User: The target is a Rieske (2Fe-2S) protein from Paenibacillus.

Target sequence: MTDILIGPIEHYAKFPAEIYIDRKPFYLMEEGEGYTLMSRICPHAGDTVDLEDGGLVCPMHGWTFELHTGRCQHIPSLKLTSYEVHLQEGNLIVKMP

Starting minibinder: MLPEFIDLLTAHAAFVRYIMRIQNGREVDLDELDRAYDNVLAEARRMARILRANPDDPALEEYREDYAFMARSFAENLEIAEEYRRRRLAA

All structures and mutation effects here are inferred from computational predictions, not measured.

The first candidate is M20L in binder helix 1, where methionine rests against target G55 and T64. Is predicted binding up, down or flat?

Advisor: Down, by a lot, so the starting design remains the baseline. The binder no longer has a reliable placement on the target. Leucine is also hydrophobic, but its shorter, branched side chain may not fit where flexible methionine does.

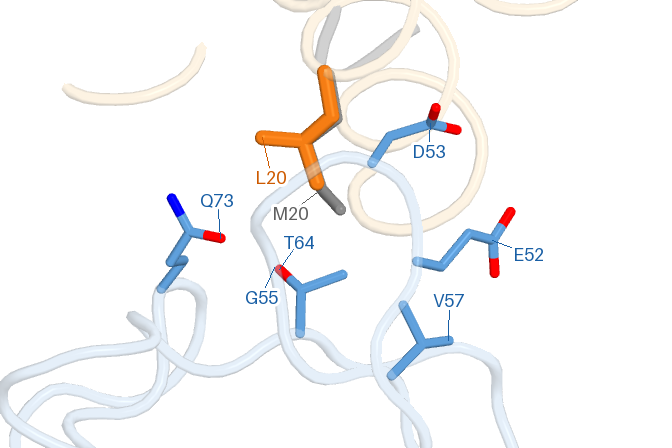
M20L, with the old side chain in gray, the new one in orange and target residues, including G55 and T64, in blue. Throughout, dashed lines are the polar contacts of just the one model drawn; the text counts only contacts that most of the models share.

User: Binder R21, in helix 1, only grazes target D53. Categorise R21Y as predicted to enhance affinity, reduce it or leave it alone.

Advisor: Strongly affinity-reducing in the prediction, with no convincing bound arrangement. Despite its marginal contact, arginine may supply useful positive charge near the target's acidic E52 and D53.

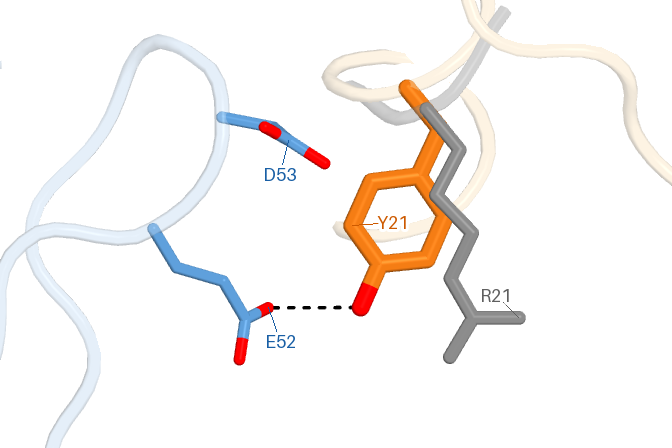
R21Y beside target E52 and D53.

User: Binder F74, in helix 3, has no stable target contact. Claim: F74A and the baseline are predicted to bind about equally. True or false?

Advisor: False; the candidate is predicted to bind far better and becomes the baseline. Alanine makes no stable contact either, but binder F5 now meets target I75, V16 meets target T64, and F69 meets target Q73. Removing the bulky ring may let the helices settle more closely against the target.

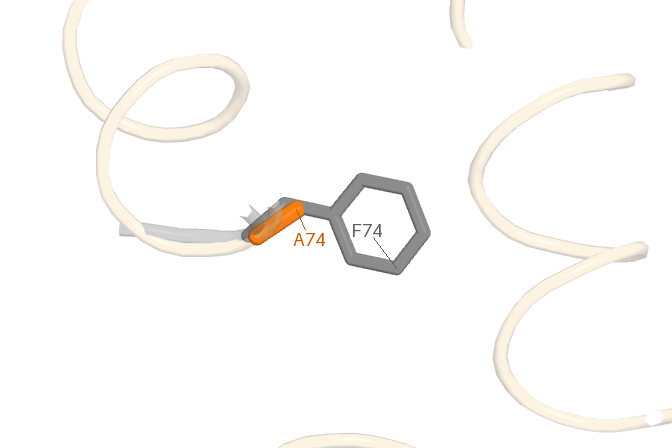
F74A, with no target residue near enough to show.

User: Binder N24, in helix 1, lies against target D53 and hydrogen-bonds to it. For predicted binding, is N24G an improvement or a regression?

Advisor: A regression, so N24 stays. Glycine loses the hold on D53, and binder H12 loses its packing with target H74. The missing hydrogen bond is a likely cause, and glycine may also loosen the helix.

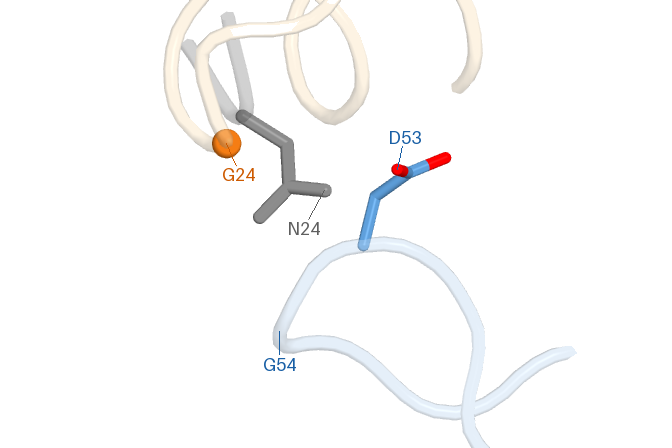
N24G near target D53 and G54.

User: Back to binder R21 and its glancing contact with target D53. Up, down or flat: modelled binding after R21N?

Advisor: Sharply down, and the complex cannot be modelled with confidence. Both tyrosine and the smaller asparagine fail here, which suggests that polarity cannot substitute for arginine's charge and reach.

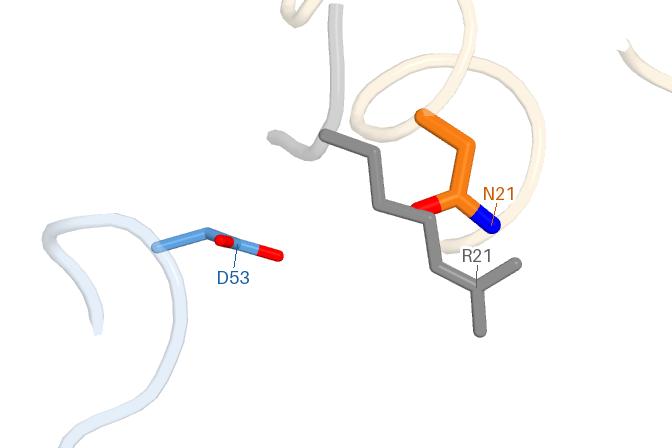
R21N next to target D53.

User: Binder F69, in helix 3, sits against target Q73, H74 and P76. How would you categorise the predicted effect of F69I on affinity?

Advisor: Affinity-reducing, by a large computed margin. The binder's position becomes uncertain. A flat aromatic ring probably covers this target loop in a way that branched isoleucine cannot.

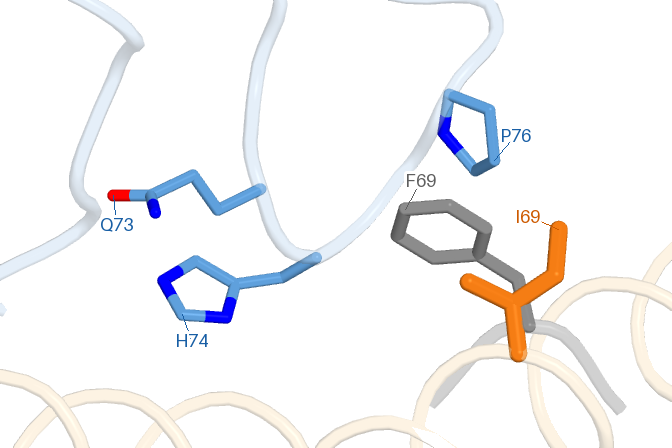
F69I with target Q73, H74 and P76.

User: Binder N39, in helix 2, makes no lasting contact with the target. True or false: N39R is expected to bind about as well as the baseline?

Advisor: True, about equally in the prediction, and the mutation is not carried forward. Arginine finds no steady partner either. Packing is lost between binder H12 and target H74, and between binder F69 and target Q73, apparently at little cost.

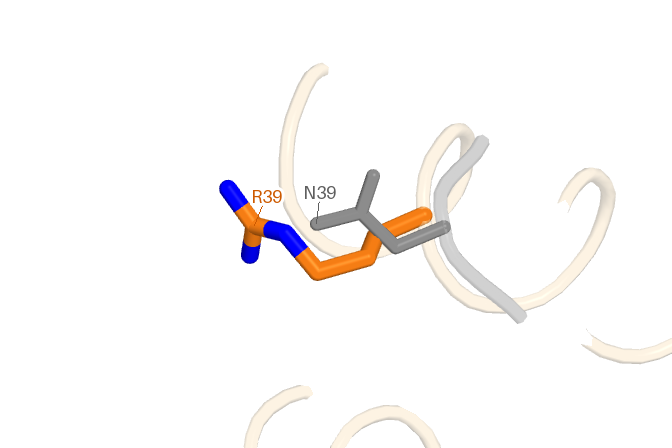
N39R, with no target residue within drawing range.

User: F69R replaces the binder ring that lies on target Q73, H74 and P76. Is that a predicted improvement or regression in binding?

Advisor: A large regression, leaving no trustworthy docking arrangement. Neither hydrophobic isoleucine nor long, charged arginine replaces phenylalanine, so the ring's shape seems to matter.

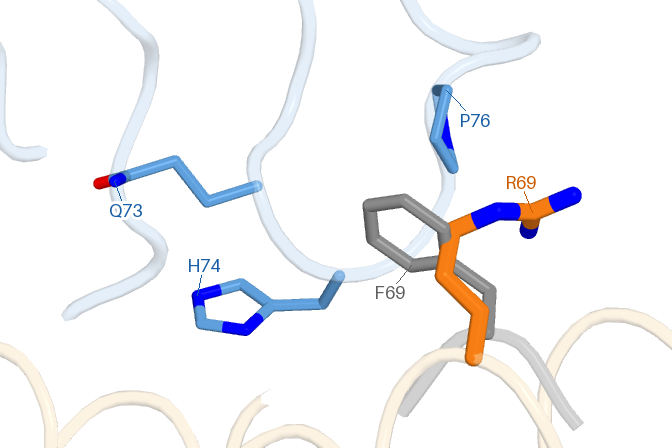
F69R facing target Q73, H74 and P76.

User: Binder R52, in helix 2, has no consistent target contact. Does R52E send predicted binding up, down or nowhere?

Advisor: Up, and it joins F74A in the baseline. The glutamate has no consistent contact either, so contacts do not explain the gain. The charge reversal might act through the binder's own fold or its overall charge.

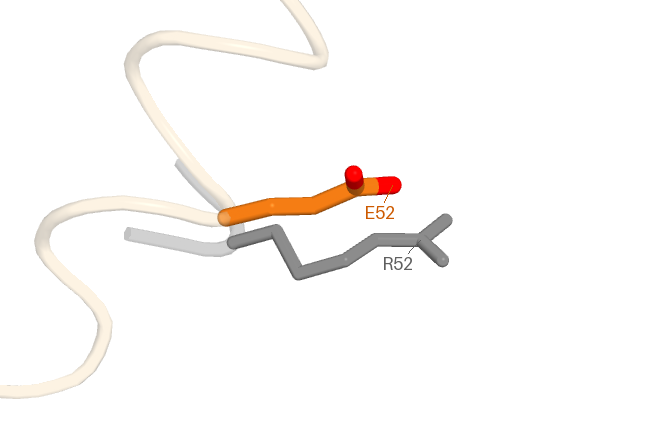
Binder mutation R52E, with no target residue close enough to appear.

User: Binder A13, in helix 1, nestles against target H74. Is A13G predicted to be affinity-enhancing, affinity-reducing or affinity-neutral?

Advisor: Affinity-reducing in the model, so alanine stays. Glycine only brushes target G62, T64 and H74. Alanine's methyl group probably fills a small space while also favoring a steady helix.

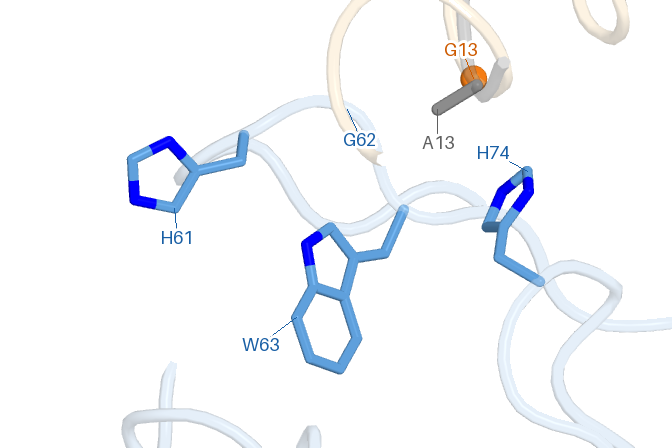
A13G among target H61, G62, W63 and H74.

User: Binder R17, in helix 1, forms a salt bridge with target E52 and leans on V57, G62 and T64. Claim: R17A leaves predicted binding about the same. True or false?

Advisor: False; the candidate is predicted to bind far worse. Alanine keeps none of those contacts. Arginine appears to do two jobs, pairing its charged tip with the glutamate and laying its long stem across the target's strands.

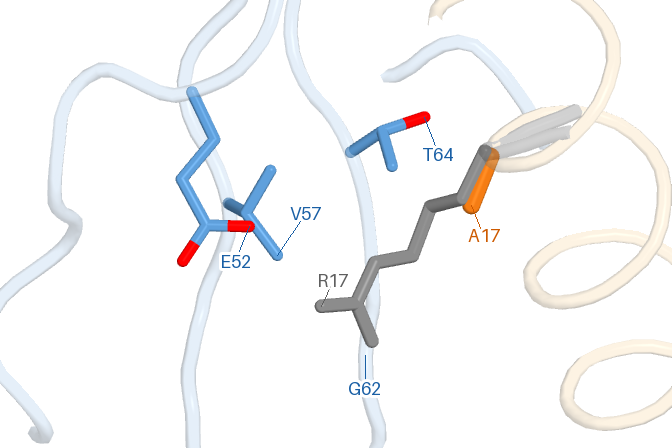
R17A opposite target E52, V57, G62 and T64.

User: Binder L9, in helix 1, touches target W63, H74 and I75. In modelled binding, does L9W improve on the baseline or regress?

Advisor: It regresses badly. Tryptophan touches the same residues, while binder T10 gains a hydrogen bond to target W63 and binder A13 also meets that residue. These contacts do not explain the drop, though the large ring may crowd the patch.

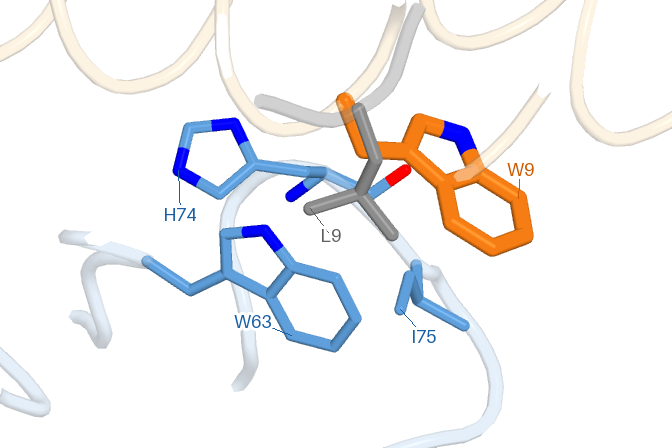
L9W against target W63, H74 and I75.

User: L9V changes that same leucine beside target W63, H74 and I75. Predicted binding: up, down or flat?

Advisor: Up, and L9V enters the baseline. Valine keeps those contacts, binder T10 and A13 engage target W63, and binder E62 gains a hydrogen bond to target S77. The W63 gains also appear with tryptophan, so they cannot be the whole explanation. A smaller hydrophobic side chain may allow a better overall fit.

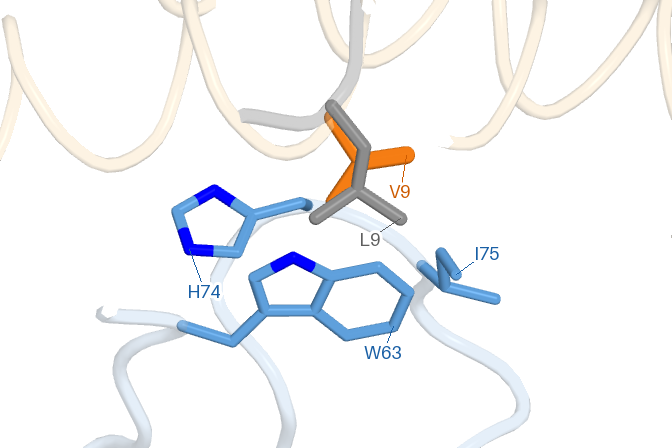
L9V alongside target W63, H74 and I75.

User: Binder M70, in helix 3, contacts target H74. Which category fits the expected affinity effect of M70Y: enhancing, reducing or neutral?

Advisor: Reducing, and the predicted loss is large. Tyrosine still contacts H74 and adds a hydrogen bond to its backbone. However, binder E62 loses its bond to target S77, and binder D66 parts from target I75. The rigid ring may push helix 3 out of position.

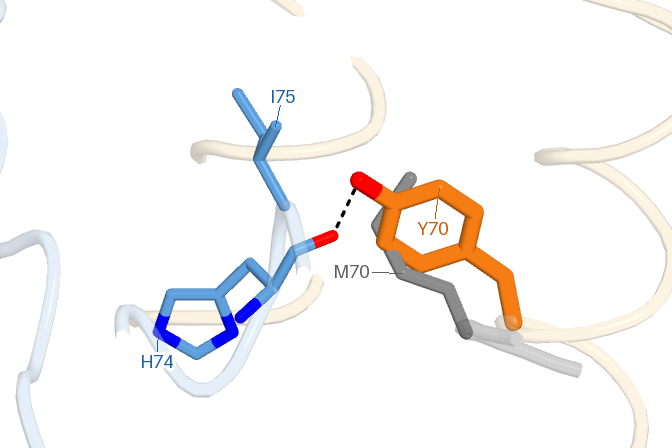
M70Y near target H74 and I75.

User: Binder M20 lies over target G55 and T64. Claim: M20Y matches the baseline in computed binding. True or false?

Advisor: False; computed binding is far worse. Tyrosine retains G55 but loses T64, and the bond from binder E62 to target S77 disappears. Together with M20L, this suggests that the site suits a slender, flexible side chain.

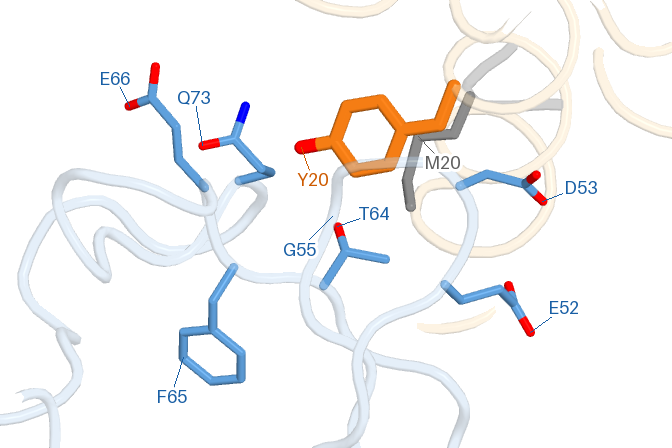
M20Y amid target residues including D53, G55 and T64.

User: Binder A13 now touches both W63 and H74 of the target. Is A13L an improvement or a regression in predicted binding?

Advisor: A severe regression, with no dependable placement of the binder, so the baseline stands. Leucine probably overfills a space that glycine underfills.

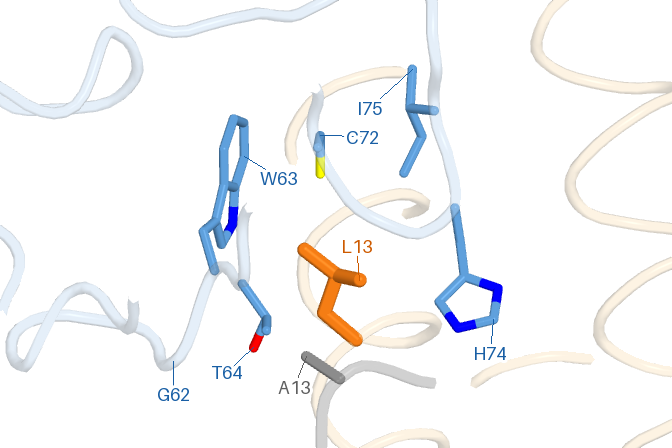
A13L surrounded by target residues including G62, W63, T64 and H74.

User: Which design ranks best overall?

Advisor: The one carrying F74A, R52E and L9V. It ranks far above the start in predicted binding, and its interface is modelled with confidence.

Its sequence: MLPEFIDLVTAHAAFVRYIMRIQNGREVDLDELDRAYDNVLAEARRMARILEANPDDPALEEYREDYAFMARSAAENLEIAEEYRRRRLAA

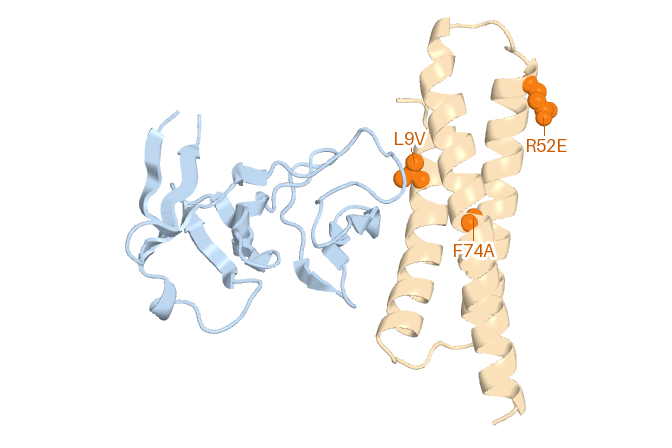
The whole final complex, with the target in pale blue, the binder in pale orange and side chains that differ from the start as orange spheres.

User: What does this target want from a binder?

Advisor: The predictions favor a close fit around target W63, H74, I75 and P76. On binder helix 1, that means a compact hydrophobic residue such as valine at position 9 and alanine at 13, with F5, T10, H12 and V16 making supporting contacts. On helix 3, it means phenylalanine at 69 and flexible methionine at 70, while E62 and D66 reach target S77 and I75.

Around the target's acidic E52 and D53, the predictions favor binder arginines at 17 and 21 and a hydrogen-bonding asparagine at 24, with R26 in the adjoining loop adding a salt bridge to D53. Unbranched methionine at binder position 20 covers target G55 and T64. Away from the interface, alanine at binder position 74 and glutamate at 52 are preferred, presumably for indirect reasons.

The predictions argue against bulky replacements at binder positions 9, 13, 20 and 70, glycine at 13 or 24, removing the charge at 17 or 21, and giving up the ring at 69. An extra hydrogen bond does not appear to make up for a side chain that fits poorly.